# Shaping a minibinder against a DUF5655 protein

The target, a DUF5655 domain-containing protein from Chloroflexota, possibly one domain of it: MADDLNRAIERFFDDRPEARAIFDLVRKEIATLGAADLQVTKSQIAFRHGRGFAWAWTPDRYLHGETPPLVLSISLNRADTSPRWKEVVEVPGNHWMHHLELWNASEVDDDVLRWLREAWDRAG

The starting design, a 78-residue minibinder: MTVYEYVYSLVSKYVDVYEDVREKGYITKKARKKLKKLRKKIKKAGKQLSLDELGEIFIDNYPPGPRALMKYILYEED

Modelled complex:
Amino acid sequence: MADDLNRAIERFFDDRPEARAIFDLVRKEIATLGAADLQVTKSQIAFRHGRGFAWAWTPDRYLHGETPPLVLSISLNRADTSPRWKEVVEVPGNHWMHHLELWNASEVDDDVLRWLREAWDRAG
Amino acid sequence: MTVYEYVYSLVSKYVDVYEDVREKGYITKKARKKLKKLRKKIKKAGKQLSLDELGEIFIDNYPPGPRALMKYILYEED
Repeated sequence: MADDLNRAIERFFDDRPEARAIFDLVRKEIATLGAADLQVTKSQIAFRHGRGFAWAWTPDRYLHGETPPLVLSISLNRADTSPRWKEVVEVPGNHWMHHLELWNASEVDDDVLRWLREAWDRAG
Repeated sequence: MTVYEYVYSLVSKYVDVYEDVREKGYITKKARKKLKKLRKKIKKAGKQLSLDELGEIFIDNYPPGPRALMKYILYEED
């Protein structure tokens, strides 16, 4: 059970140690919020608190050129105005998806924790 | 199975095929037909769901671009 999840995470980040390091900090911050389930697929890792609230993915699977090691996508019921978002997209039904480029571990900070807490609270 | 669960599974299958095509870098006639068939089923069954439910389904299944995929599947012409 825990070994299966750990193997899936290792496979997801195979040959992507920078992305893995950033992801581990995101996971650590999410663990401070309370209960959250991880779901690993081929193309993303979902964090769920009942509903999904955040997703980690590696943009080099999709884009050519210089890309961040990791993107963290956070679903909120409002459009946050922080300049840190690469993109904020309204999805019909009062959903706003926020894409955060994470180039290094130091960018996983208190702002990220606050956004994750808001999303986690809304999901559960 | 609920309509929500049915549409969720259809979108999930659509994304699986779509991402496989992207990974391979080419699309077969079989894959193209499957995507077209899935799209028609999603459009038809999706009419029974609210925008909140549809938004959630697309966010869960394709977080990198849920709005764009939703627009393409539900609203654009073939």

The site consists mostly of strands and loops. The target presents a largely nonpolar surface at Trp55, Trp57, Val91 and Met97, along with polar Gln44 and His95, positively charged Lys42, Arg48 and Arg51, and a helical Tyr62. The binder faces it with helices 1, 3 and 4 and the loop after helix 3.

All structures and binding verdicts here come from computation, and none from experiment. Each design is built on the baseline, the best design so far, and compared with it. Replacements are always in the binder and carry forward only when the baseline changes.

## Helix 3 and its surroundings

What happens when Ile59Met in helix 3 joins Pro64Met in the following loop? The design is expected to be a stronger binder, and it becomes the baseline. Met59 keeps isoleucine's contacts with the target's Trp55, Val91, His95 and Met97 and also reaches Ser75. Met64 rests on target Trp57, as proline does, and extends to target Tyr62. Long, flexible side chains plausibly fill this surface better, though neither replacement can take the credit alone.

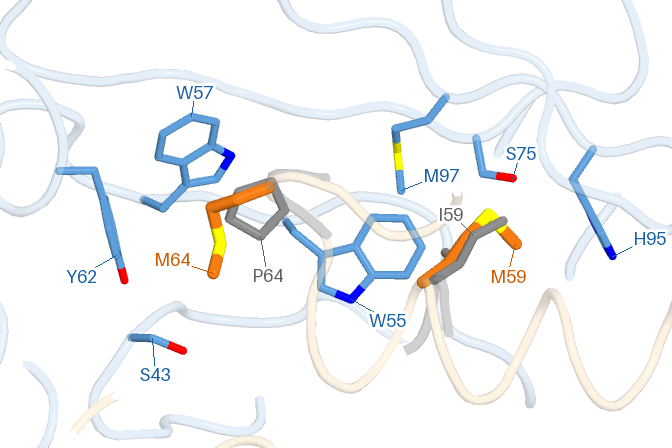
Ile59Met and Pro64Met near target Trp55, Trp57, Tyr62 and Met97, with old side chains gray, new ones orange and target residues blue. Each close-up shows one of several predicted models, with close polar atoms joined by dashes; the text counts only contacts that most of the models share.

How does Met59Thr fare together with Pro63Leu in the loop? A far weaker binder is expected. The model cannot place this design reliably, so its contacts are unknown. Threonine shortens a central nonpolar side chain, while leucine removes the rigid ring lying against target Gln44 and Trp55. Either could be responsible.

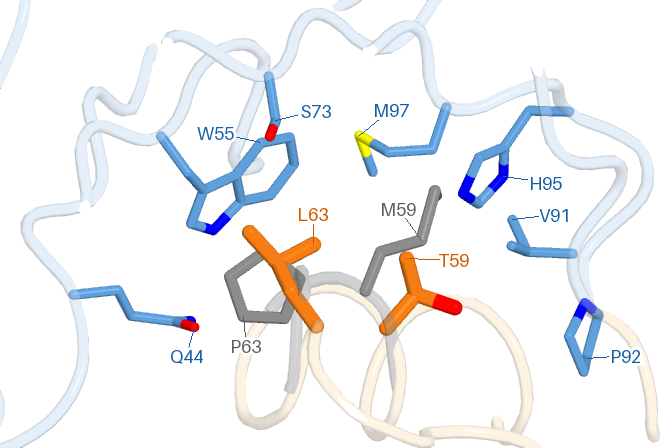
Pro63Leu and Met59Thr with target Gln44, Trp55, His95 and Met97.

What follows from Tyr8Phe in helix 1 and Asp52Ser in helix 3? The pair is expected to weaken binding. Phe8 still grazes target Arg48 but loses tyrosine's faint contact with Gln39. Ser52 preserves the hydrogen bonds to target His95 and adds contact with Gly93. The contacts offer no clear explanation, though a hydroxyl and a negative charge both disappear near target arginines.

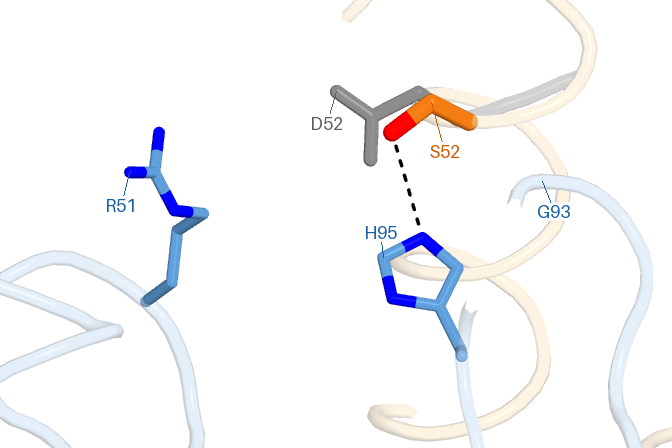
Asp52Ser beside target Arg51, Gly93 and His95.

And Glu23Gln in helix 1 with Pro66Leu in helix 4? This design is expected to be a much weaker binder, and no dependable arrangement of the complex emerges. In the baseline, Glu23 only brushes target Lys42, and Pro66 sits on target Val91. Leucine might crowd that spot or disturb the start of helix 4, but the lost charge could also matter.

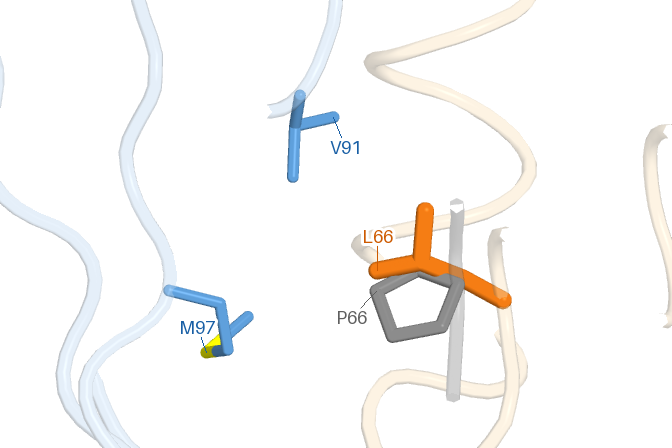
Pro66Leu next to target Val91 and Met97.

What does Met59Ser do by itself? Predicted binding becomes far weaker. Serine hardly reaches the target's Trp55, Val91, His95 and Met97, and the contact with Ser75 vanishes. Binder Leu51 also leaves target Pro92. This single replacement suggests that position 59 needs nonpolar bulk to fill the space between the proteins.

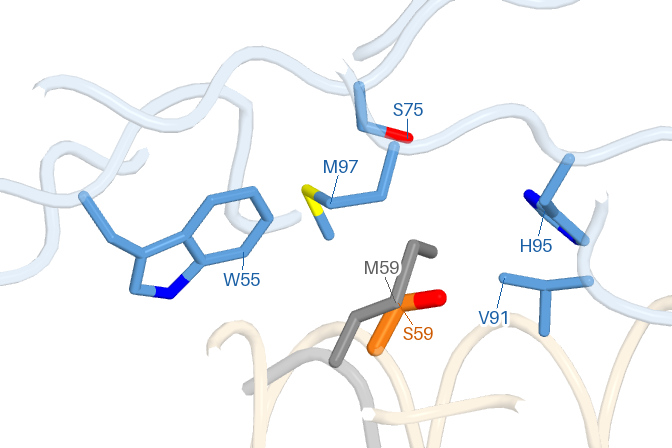
Met59Ser among target Trp55, Ser75, Val91, His95 and Met97.

How does the neighboring position respond to Asp60Tyr? The result is expected to be a far weaker binder. Asp60 forms a salt bridge, a pairing of opposite charges, with target Arg48 and hydrogen bonds with Gln44 and Trp55. Tyrosine lies against target Arg51, Gly52 and Trp55 but loses the Arg48 and Gln44 links. The added packing apparently cannot make up for them.

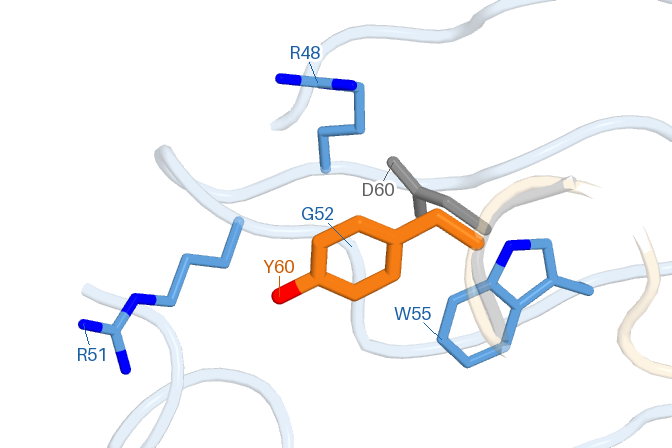
Asp60Tyr with target Arg48, Arg51, Gly52 and Trp55.

What about Asp60Glu? Again, a much weaker binder is expected. Glutamate retains the salt bridge to target Arg48 and bonds to the backbone of Gly52, yet the hydrogen bonds to Gln44 and Trp55 go, and binder Met59 comes off target Trp55. Charge alone seems insufficient: the extra carbon probably pushes this part of the helix out of place.

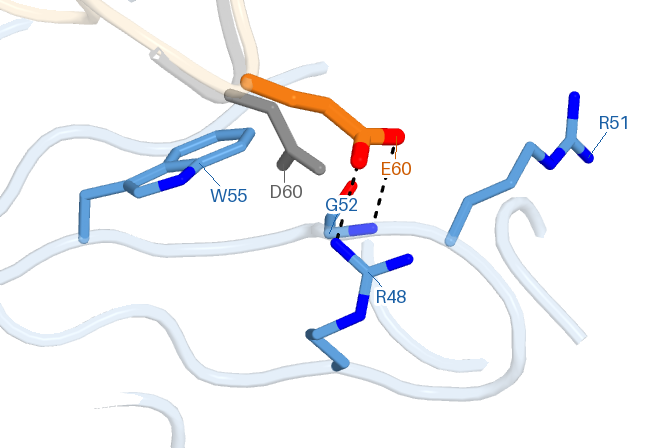
Asp60Glu near target Arg48, Gly52 and Trp55.

## Helices 1, 3 and 4

Where does Met59Ile lead when paired with Arg67Ile in helix 4? The design is expected to bind far more weakly. Restoring the original isoleucine gives up target Ser75, while Ile67 trades arginine's contact with target Val89 for Val91 and Pro92. Binder Pro66 loses target Val91, and binder Asp60 loses its bond to target Gln44. Helix 4 may sit differently, but the two effects cannot be separated.

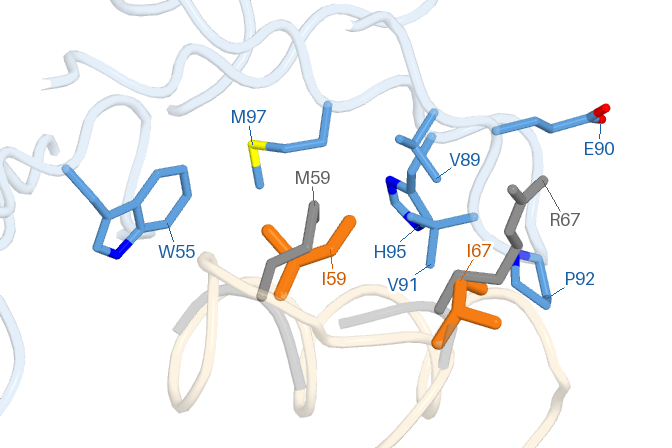
Met59Ile and Arg67Ile with target Trp55, Val89, Val91, Pro92 and Met97.

What is the effect of Arg22Asp in helix 1? It is expected to give a weaker binder. Arginine lies against the ring of target Tyr62, which the short aspartate scarcely reaches. Binder Glu19 gains a hydrogen bond to target Ser43, apparently too little to compensate. Reach may matter here, although the charge reverses too.

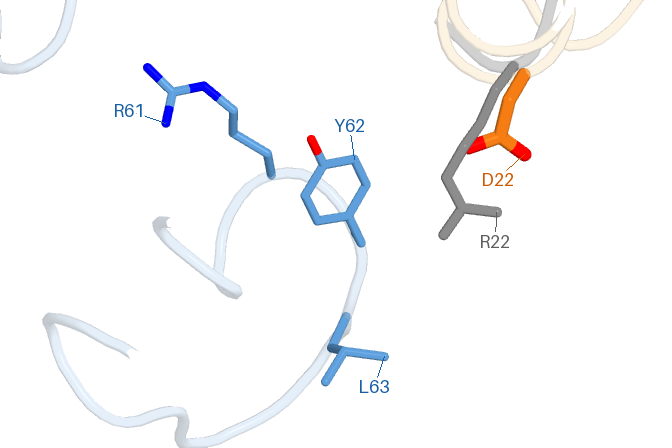
Arg22Asp beside target Arg61, Tyr62 and Leu63.

How do Glu56Asn in helix 3 and Arg67Glu combine? Expected binding is about the same, so the baseline stays. Asn56 remains against target Arg51 without glutamate's salt bridge. Glu67 keeps target Val89 and adds Val91, but approaches the like charge of target Glu87. Neither original charge looks essential, though gains and losses could be cancelling.

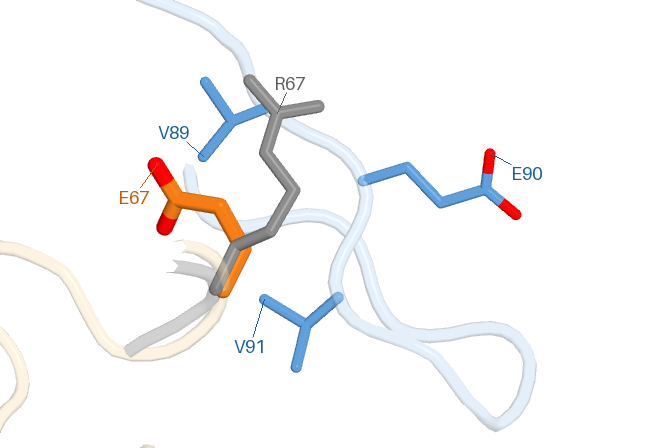
Arg67Glu near target Val89, Glu90 and Val91.

What comes of Asp60Leu? A far weaker binder is expected, with no reliably modelled position on the target. Leucine branches much like aspartate, but its side chain can neither pair with target Arg48 nor accept hydrogen bonds. Similar shape without the polar chemistry appears inadequate.

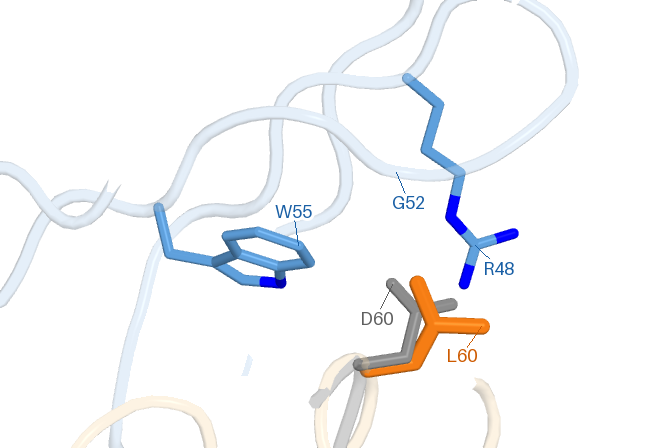
Asp60Leu with target Arg48, Gly52 and Trp55.

How does Tyr8Leu perform? This design is expected to be a weaker binder. Tyrosine only skims target Gln39 and Arg48, and leucine makes no consistent contact at all. Such faint contacts explain little, but both replacements tried here remove the hydroxyl, which may help beside Arg48.

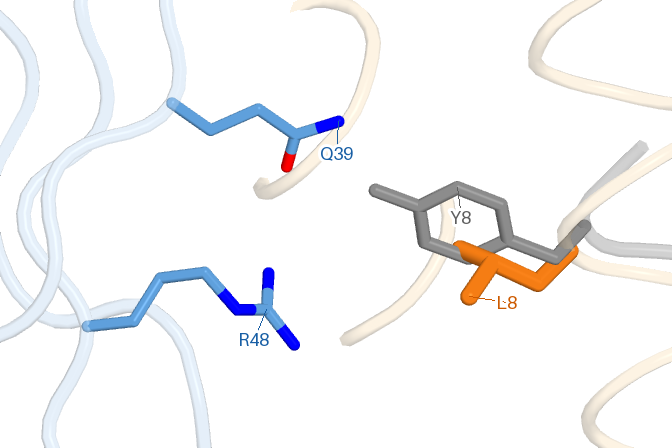
Tyr8Leu near target Gln39 and Arg48.

## Helix 3, the loop and the rim

What results from Asp52Glu with Asp60Ser? Together they are expected to make a weaker binder. Glu52 keeps its backbone hydrogen bond to target His95 but loses aspartate's other bond to it. Ser60 gives up the salt bridge to target Arg48 and only grazes Gln44 and Trp55. The predicted loss is milder than with the larger residues at 60, perhaps because serine crowds nothing, though the paired change clouds that comparison.

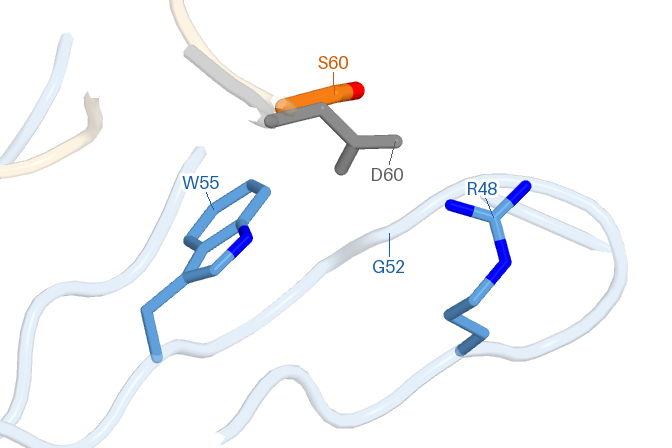
Asp60Ser with target Arg48, Gly52 and Trp55.

What does the loop make of Pro63Ile? Binding is expected to weaken. Isoleucine keeps proline's contacts with target Gln44 and Trp55, adds Trp57, Ser73 and Met97, and forms a backbone hydrogen bond to Gln44. These gains do not explain the outcome. Proline may hold the loop in a useful shape, which would also fit the earlier design containing Pro63Leu.

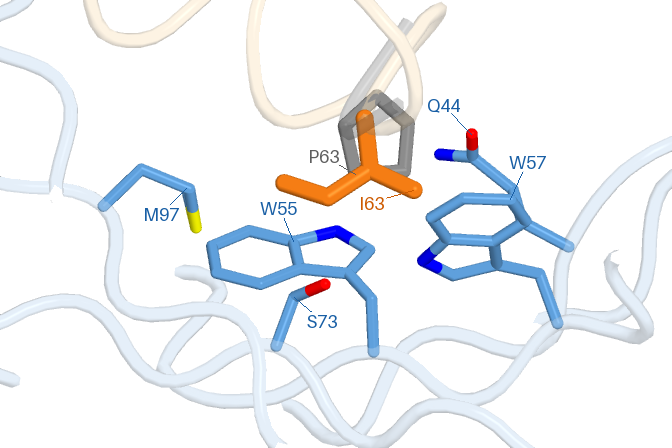
Pro63Ile among target Gln44, Trp55, Trp57, Ser73 and Met97.

How does Glu56Gln compare? It is expected to be a stronger binder and becomes the baseline, joining Met59 and Met64. Glutamine stays against target Arg51 and exchanges the salt bridge for a hydrogen bond to the backbone of target Gly52. Its amide can donate a hydrogen bond, which glutamate's charged group cannot. The shorter asparagine tried earlier shows no such bond, so length probably matters too.

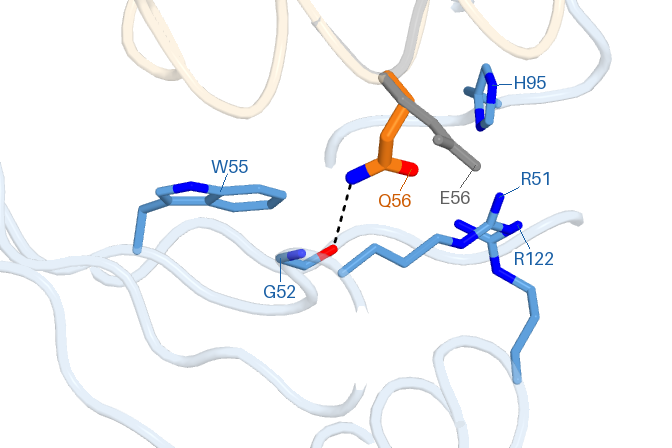
Glu56Gln near target Arg51, Gly52, Trp55 and His95.

What happens with Asp52Tyr and Met59Leu? The combination is expected to be a far weaker binder. In the current baseline, Asp52 forms a salt bridge with target Arg51. Tyrosine loses that and a hydrogen bond to target His95, though it packs there and keeps the backbone bond. Leu59 retains target His95 and Met97 but leaves Trp55, Ser75 and Val91. Both losses could contribute.

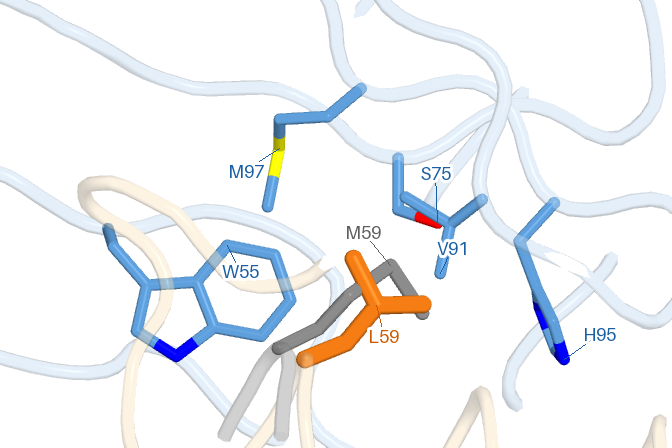
Met59Leu with target Trp55, Ser75, Val91, His95 and Met97.

What do Glu19Leu in helix 1 and Arg67Lys change? The design is expected to bind about as well as the baseline, which is retained. Leu19 makes only glancing contact with target Ser43 and Tyr62, whereas glutamate rests on Ser43. Lys67 lies on target Val89 just as arginine does, and binder Arg22 gains a hydrogen bond to the backbone of target Tyr62. Both replaced positions seem to allow some variation.

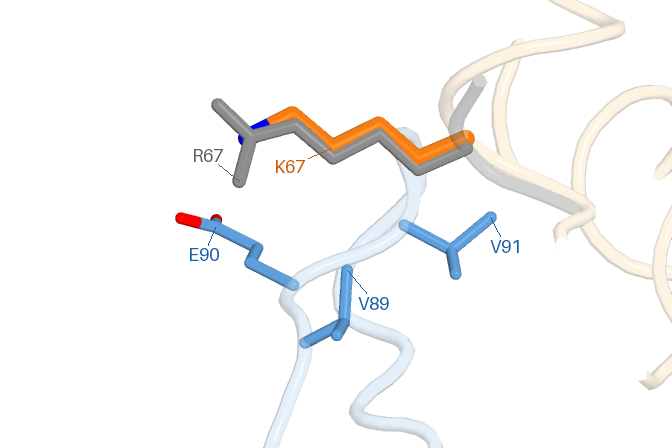
Arg67Lys beside target Val89, Glu90 and Val91.

## What this target wants

The best design carries Glu56Gln, Ile59Met and Pro64Met: MTVYEYVYSLVSKYVDVYEDVREKGYITKKARKKLKKLRKKIKKAGKQLSLDELGQIFMDNYPMGPRALMKYILYEED

It is expected to be a far stronger binder than the starting design, and its interface is modelled with confidence.

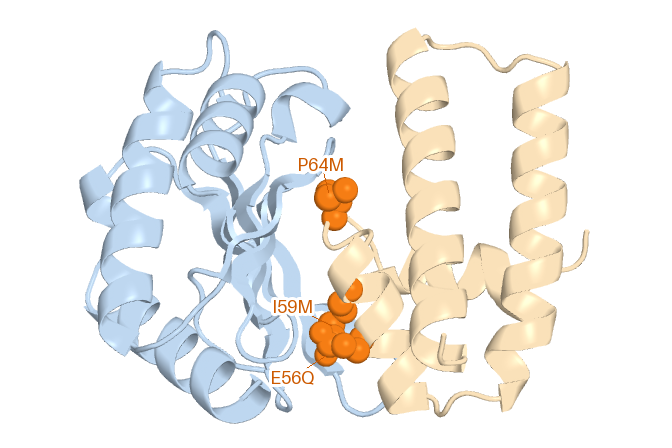
The final complex, with the target pale blue, the binder pale orange and side chains that differ from the start as orange spheres.

The predictions favor an interface centered on binder positions 59 and 60. Position 59 suits a long, flexible nonpolar methionine spanning the target's Trp55, Ser75, Val91, His95 and Met97. Position 60 needs aspartate, short and negative, facing target Arg48. Nearby, they favor Gln56 bonding to target Gly52, Asp52 engaging target Arg51 and His95, and Met64 on target Trp57 and Tyr62, although positions 52 and 64 are changed only in pairs.

At the edges, the predictions favor Tyr8, which hydrogen bonds to target Arg48 in the final model, and Arg22 against target Tyr62. Pro63 is worth keeping and, less certainly, so are Pro66 and Glu23, the latter now paired with target Lys42. Positions 19 and 67 look more forgiving.

The computed results argue against shrinking residue 59, enlarging or neutralizing residue 60, and giving up the loop proline at 63 for extra contacts.